Scientist: A lone histidine sits among acidic and hydrophobic residues at this site on the HicB family antitoxin from Dehalococcoides mccartyi.

The target is: MKTISKNLDYYMELPYTVVIEPDEDNDGGTYFVARILEIPDCMGDGDTPAESLESLAIHKRMWLEAQLADESYIPEPQQKFSGKFNVRVGSDLHRKLSKTAAMQDMSLNQFVTEKLAEAVGNP

The starting nanobody, numbered sequentially along its chain, is: QLQLVESGGGLVQAGGSMRLSCAASGTTRGMFLGWHRQAPGKQRELVAKIYFSGIIYDDSVKGRFTISRDNTKNTVYLQMNSLKVEDTAVYYCAATSVFDEDYTYWGQGTQVTVSS

Predicted complex (target, then binder):
């Protein structure tokens, strides 16, 4: 029995990189083209950025269905976690974290990292 | 207003080939371009449609018919090979919204007749 693997729903929810660019037709009208960087054949267009995204999603589904039926290669977006993200904690909490870290002879980053690790179950 | 004009139909012997063309006047953004056909006494049915690189064929024509699109001329083509008598129909060019299949522009149709 084959292992359950990646199906249409799996790929439809992957965080592909979408680029939307305006373009002009020969009549000077503006429209929008959306494309998936990791799947260069996938494009959509529309009179607004939102329409171009909807058209892209329809094309993406068609493309994925074809690749899955042929058991052909499907690129996946490269997901990287840099270890950096922004959190707004408010000035009062920021001050308390800074003071507490200093009292323990730790940088703010070290102290916050330690507490976040505890929060997700990393003793 | 989008207008669609078909050309290329006619009479052909079974086993032969024929190429249909459809020129669109107006924008086809956000639309499938394609072909439907209606044989005598039957309902109109999809033959093929294309949006960017996405192509759908009816199973009865796969391997025999090829749809293509020239965006610079806003024209869609249907190359029909290995024609059979059952391919006899009026062929309609269609532009169908990718958002709503009920929103479709139709050409006037071109007769294709395949004789045995």
């Amino acid at each position: 029995m084959k292992t359950i693997s990646k199906n249409l729903d799996y790929y439809m929810e992957l965080p592909y990189t979408v680029v939307i660019e305006p373009d002009e037709d020969n009549d000077g009208g503006t429209y929008f083209v959306a494309r998936i960087l990791e799947i260069p054949d996938c494009m959509g267009d529309g009179d607004t950025p939102a329409e171009s995204l909807e058209s892209l999603a329809i094309h993406k589904r068609m493309w994925l269905e074809a690749q899955l039926a042929d058991e052909s290669y499907i690129p996946e977006p490269q997901q990287k976690f840099s270890g950096k993200f922004n959190v707004r904690v408010g000035s009062d909490l920021h001050r308390k974290l800074s003071k507490t870290a200093a009292m323990q002879d730790m940088s703010l980053n070290q102290f916050v990292t330690e507490k976040l690790a505890e929060a997700v179950g990393n003793p | 207003q989008l207008q669609l004009v078909e050309s290329g139909g006619g009479l052909v012997q079974a086993g032969g080939s024929m190429r249909l063309s459809c020129a669109a006047s107006g924008t086809t953004r956000g639309m499938f371009l394609g072909w439907h056909r209606q044989a005598p006494g039957k309902q109109r049915e999809l033959v093929a449609k294309i949006y960017f690189s996405g192509i759908i064929y009816d199973d009865s024509v796969k391997g025999r018919f090829t749809i293509s699109r020239d965006n610079t001329k806003n024209t869609v083509y249907l190359q029909m090979n290995s024609l059979k008598v059952e391919d006899t129909a009026v062929y309609y060019c269609a532009a169908t919204s990718v958002f709503d299949e009920d929103y479709t522009y139709w050409g006037q149709g071109t007769q294709v007749t395949v004789s045995s």

Colleague: All structures and binding outcomes here are computed, not measured. The starting design has no reliable placement on the target. Each step is compared with the incumbent, the best design so far.

Scientist: What comes of phenylalanine 52 to valine with glycine 54 to isoleucine, in the binder's CDR2?

Colleague: The pair ranks about level, so the start remains the incumbent. Neither design docks convincingly, leaving no contacts to interpret.

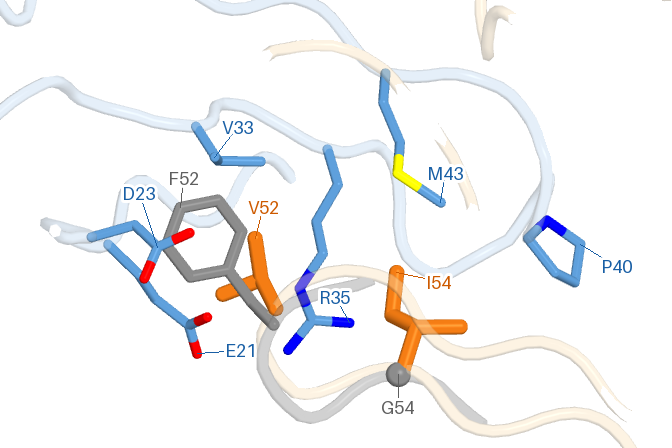
Phenylalanine 52 to valine and glycine 54 to isoleucine, with the old binder overlaid on the new pose: old side chains gray, new orange, and target residues, including Val33, Arg35 and Met43, blue. Throughout, dashed lines are the polar contacts of just the one model drawn; the text counts only contacts that most of the models share.

Scientist: And arginine 29 to histidine, in CDR1?

Colleague: It ranks far higher and becomes the incumbent. A credible pose appears, with His29 against the target's Asp25, Tyr31 and Asp45. A compact ring may fit these strands better than a long, flexible arginine.

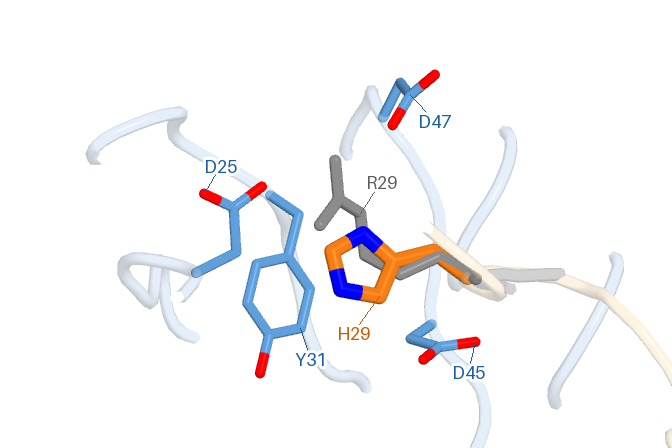
Arginine 29 to histidine, beside target Asp25, Tyr31 and Asp45.

Scientist: Serine 53 to tyrosine, in CDR2?

Colleague: That comes out behind in the prediction. Serine hydrogen-bonds to the target's His59 and the backbone of its Asp41, while tyrosine merely rests against Asp41. The added bulk probably cannot repay those bonds.

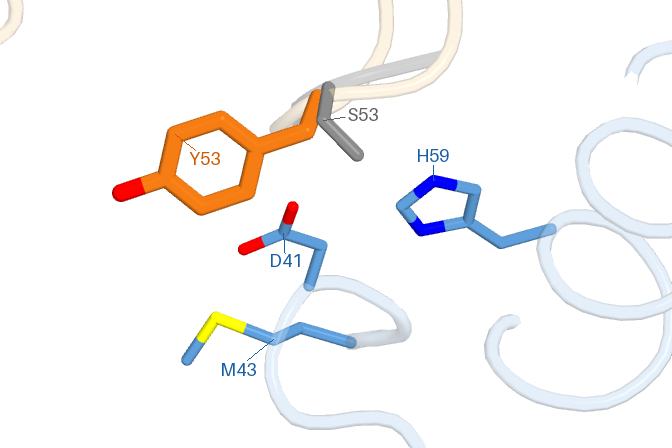
Serine 53 to tyrosine, near target Asp41, Met43 and His59.

Scientist: What about phenylalanine 52 to alanine?

Colleague: It is predicted to bind far more weakly. The ring lies across target Met43, Gly44 and Asp45, and with alanine the pose becomes uncertain. A methyl group presumably covers too little of that strand.

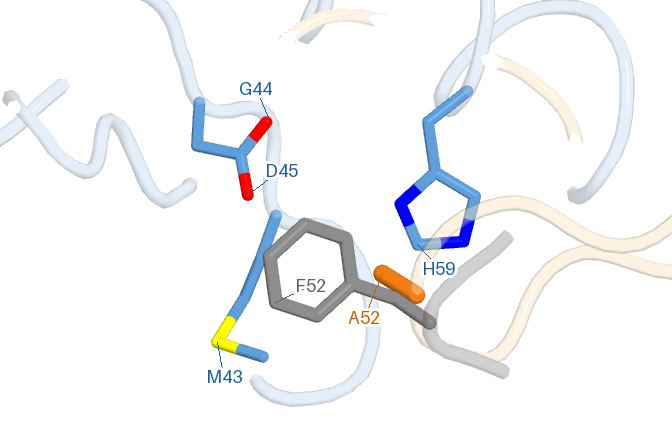
Phenylalanine 52 to alanine, near target Met43, Gly44 and Asp45.

Scientist: How does serine 53 to histidine fare?

Colleague: It ranks far lower. Serine's hydrogen bonds give way to an unreliable placement. Together with the tyrosine result, this suggests that rings fit poorly beside the target's Asp41 loop.

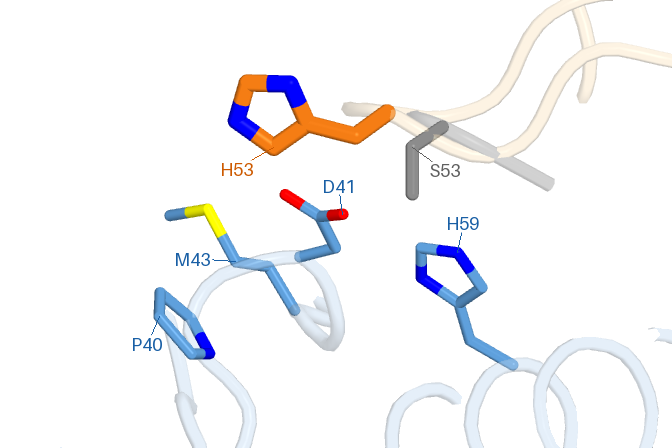
Serine 53 to histidine, near target Pro40, Asp41 and His59.

Scientist: Tyrosine 51 to histidine, also in CDR2?

Colleague: The prediction puts it far behind. Tyrosine touches target Gly44, Ser55 and His59 and hydrogen-bonds to both backbone and side chain of Asp45. Histidine gives no dependable pose, perhaps because it cannot reach as far.

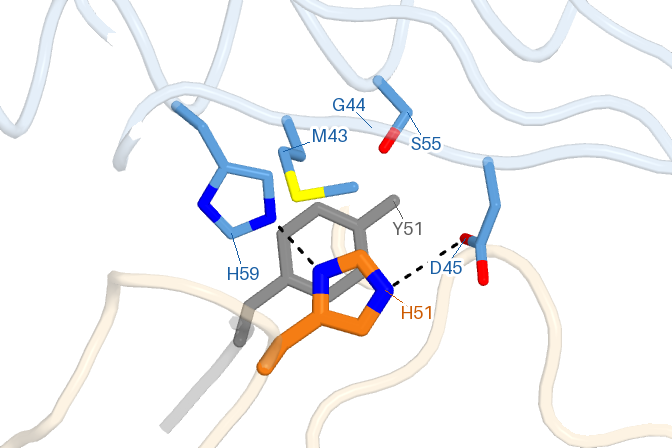
Tyrosine 51 to histidine, near target Gly44, Asp45 and His59.

Scientist: And histidine 29 to tyrosine?

Colleague: That mutation ranks far lower. Histidine's fit against target Asp25, Tyr31 and Asp45 is replaced by doubtful docking, so the larger ring may not be accommodated.

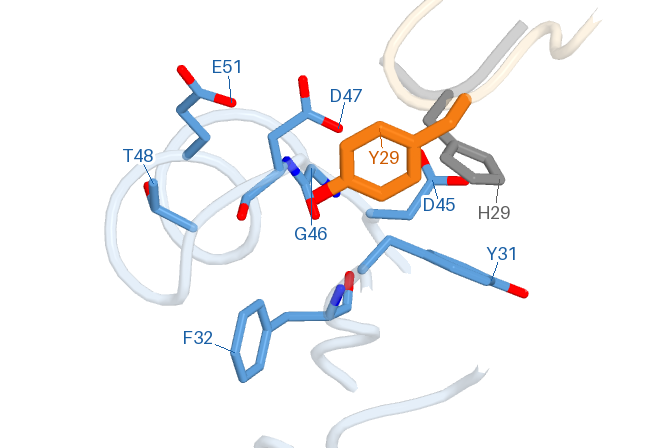
Histidine 29 to tyrosine, overlaid on the earlier pose near target Tyr31, Asp45 and Asp47.

Scientist: What does glycine 30 to lysine do in CDR1?

Colleague: It is predicted to bind more tightly and is carried forward. The backbone hydrogen bond to target Asp45 stays, while lysine lies against Gly46 and Glu51 and forms salt bridges with Asp47 and Glu51. These additions plausibly help in this design, although binder Ser53 loses its bond to target His59.

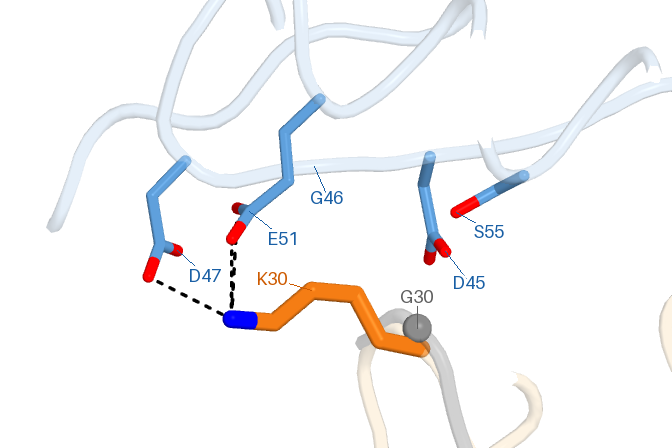
Glycine 30 to lysine, beside target Gly46, Asp47 and Glu51.

Scientist: Then lysine 30 to arginine?

Colleague: It comes out far behind in the prediction. Arginine keeps the same backbone bond, packing and salt bridges, so the contacts do not explain the drop.

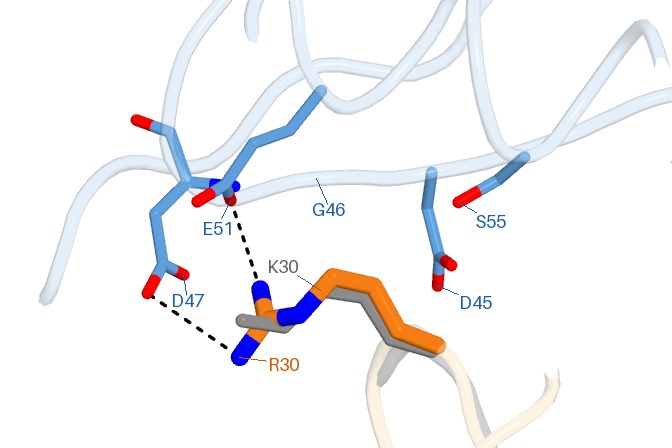
Lysine 30 to arginine, beside target Gly46, Asp47 and Glu51.

Scientist: With Lys30 in the binder, how does histidine 29 to tyrosine do?

Colleague: Again it ranks far lower. The pose that holds histidine against the target's strands becomes uncertain, and the neighbouring lysine does not rescue it.

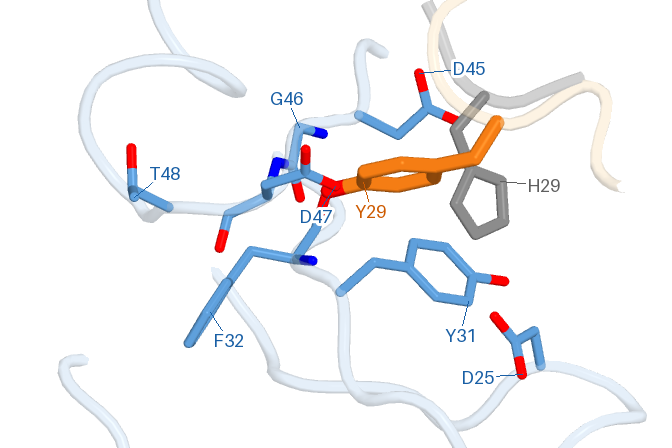
Histidine 29 to tyrosine, overlaid on the earlier pose near target Asp25, Tyr31 and Asp45.

Scientist: And histidine 29 to threonine?

Colleague: Predicted binding is far weaker. Threonine, like arginine and tyrosine, yields no trustworthy pose. Since both smaller and larger residues fall short, histidine's particular shape and polarity may suit target Tyr31 and the nearby aspartates.

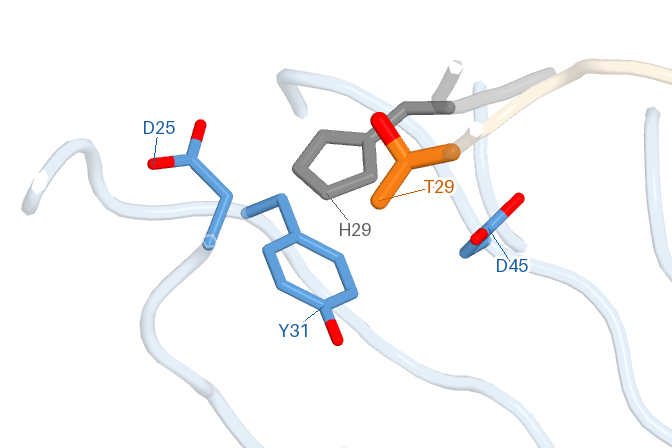
Histidine 29 to threonine, near target Asp25, Tyr31 and Asp45.

Scientist: What about phenylalanine 52 to methionine, plus phenylalanine 99 to tryptophan in CDR3?

Colleague: This step ranks far lower. In the incumbent, Phe52 covers the target strand from Met43 to Asp45, and Phe99 meets the target helix at Glu51, Glu54, Ser55 and Ile58. The variant cannot be placed reliably, and either mutation could be responsible.

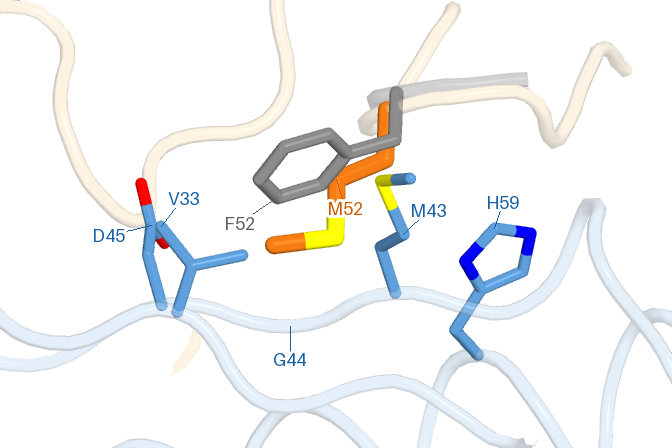
Phenylalanine 52 to methionine, overlaid on the earlier pose near target Met43, Gly44 and Asp45.

Scientist: Glycine 54 to leucine in CDR2, with valine 98 to leucine in CDR3?

Colleague: Together they come out ahead in the prediction and join the incumbent. Position 54 trades a backbone hydrogen bond to target His59 for packing against His59 and Met62, while position 98 shifts from target Ile58 to Ser55. Binder Tyr51 loses touch with target Ser55 and His59, and binder Ile56 with target Met62. Nonpolar cover on the helix may outweigh those losses, but neither leucine can be credited alone.

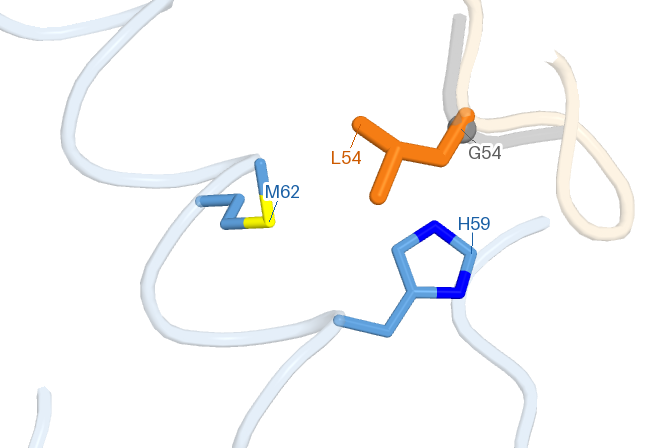
Glycine 54 to leucine, beside target His59 and Met62.

Scientist: What happens with the reversal, lysine 30 to glycine?

Colleague: The ranking is essentially unchanged, and the incumbent keeps lysine. The salt bridges and side-chain packing vanish, but the backbone bond to target Asp45 survives. Binder His29 gains a hydrogen bond to target Asp47, and binder Leu98 reaches target Ile58. These may compensate, so lysine's advantage seems to depend on its surroundings.

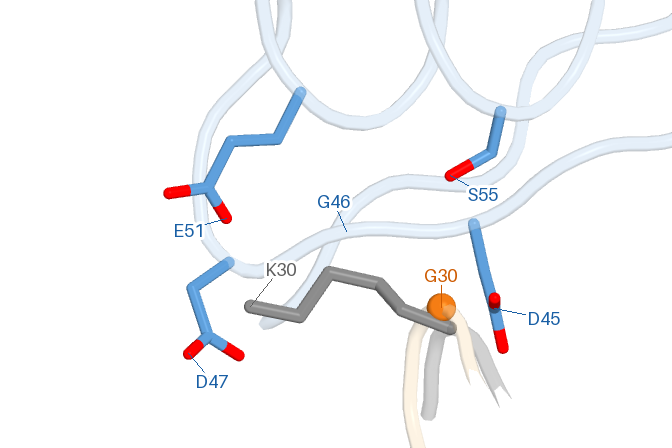
Lysine 30 to glycine, near target Asp45, Asp47 and Glu51.

Scientist: Tyrosine 51 to isoleucine?

Colleague: It is predicted to bind far more weakly. Isoleucine touches target Met62, giving up tyrosine's packing at Gly44 and Asp45 and its hydrogen bonds to Asp45. Binder Phe52 and Leu98 gain contact with target His59 and Ile58 respectively, while binder Phe32 loses target Met62 and binder Leu54 loses target His59. As with histidine, the likely cost is losing a long ring tipped with a hydroxyl.

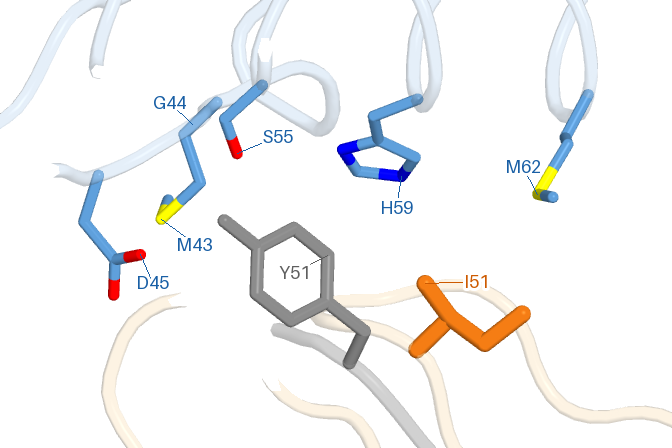
Tyrosine 51 to isoleucine, near target Gly44, Asp45 and Met62.

Scientist: And leucine 54 to phenylalanine with leucine 98 to valine?

Colleague: That pair ranks lower, so both leucines stay. Phenylalanine keeps target His59 and Met62 and adds Trp63, but valine only grazes target Ser55 and Ile58. Binder Tyr51 swaps packing at target Asp45 for His59, while binder Phe52 and Phe99 pick up target Val33 and Glu51 respectively. The looser fit at position 98 or the change around Tyr51 may matter, but the mutations' effects cannot be separated.

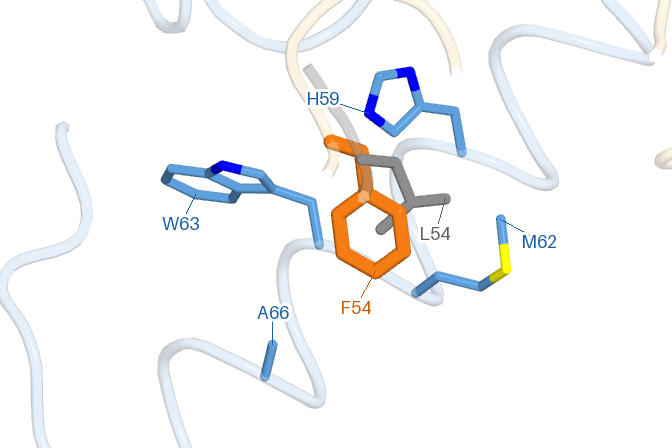
Leucine 54 to phenylalanine, beside target His59, Met62 and Trp63.

Scientist: Which design is best overall?

Colleague: The one carrying arginine 29 to histidine, glycine 30 to lysine, glycine 54 to leucine and valine 98 to leucine. It ranks far higher than the start, with moderate confidence in its predicted interface.

Its sequence is: QLQLVESGGGLVQAGGSMRLSCAASGTTHKMFLGWHRQAPGKQRELVAKIYFSLIIYDDSVKGRFTISRDNTKNTVYLQMNSLKVEDTAVYYCAATSLFDEDYTYWGQGTQVTVSS

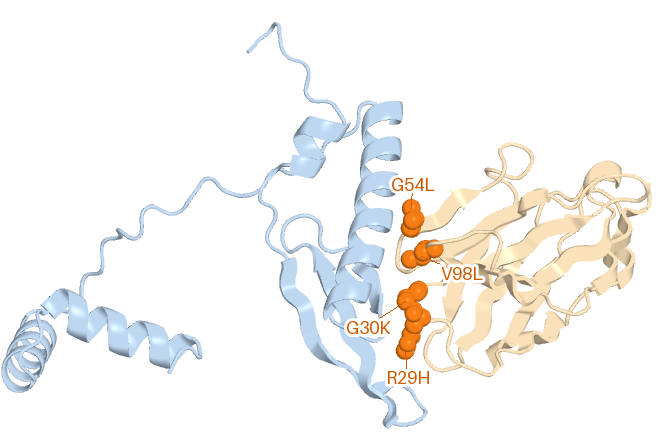
The whole final complex, target pale blue and binder pale orange, with side chains that differ from the start as orange spheres.

Scientist: So what does this target want from a binder?

Colleague: The predictions favor specific rings gathered around the target's Asp45. On the binder, that means a compact, polar His29, a Tyr51 that hydrogen-bonds to that aspartate, and Phe52 covering the strand. They also favor a small Ser53 bonding to the backbone of target Asp41.

Against the target's helix, they favor the binder's Leu54 and Leu98 as a pair, alongside packing from its Phe32 and Phe99, whose separate contributions are untested. Binder position 30 supplies a backbone hydrogen bond, with lysine or glycine serving about equally once the leucines are present.

The predictions argue against arginine at 29 or 30 despite the acidic surface, tyrosine or threonine at 29, smaller residues at 51 or 52, and rings at 53. Fit appears to matter more here than simply adding positive charge or bulk.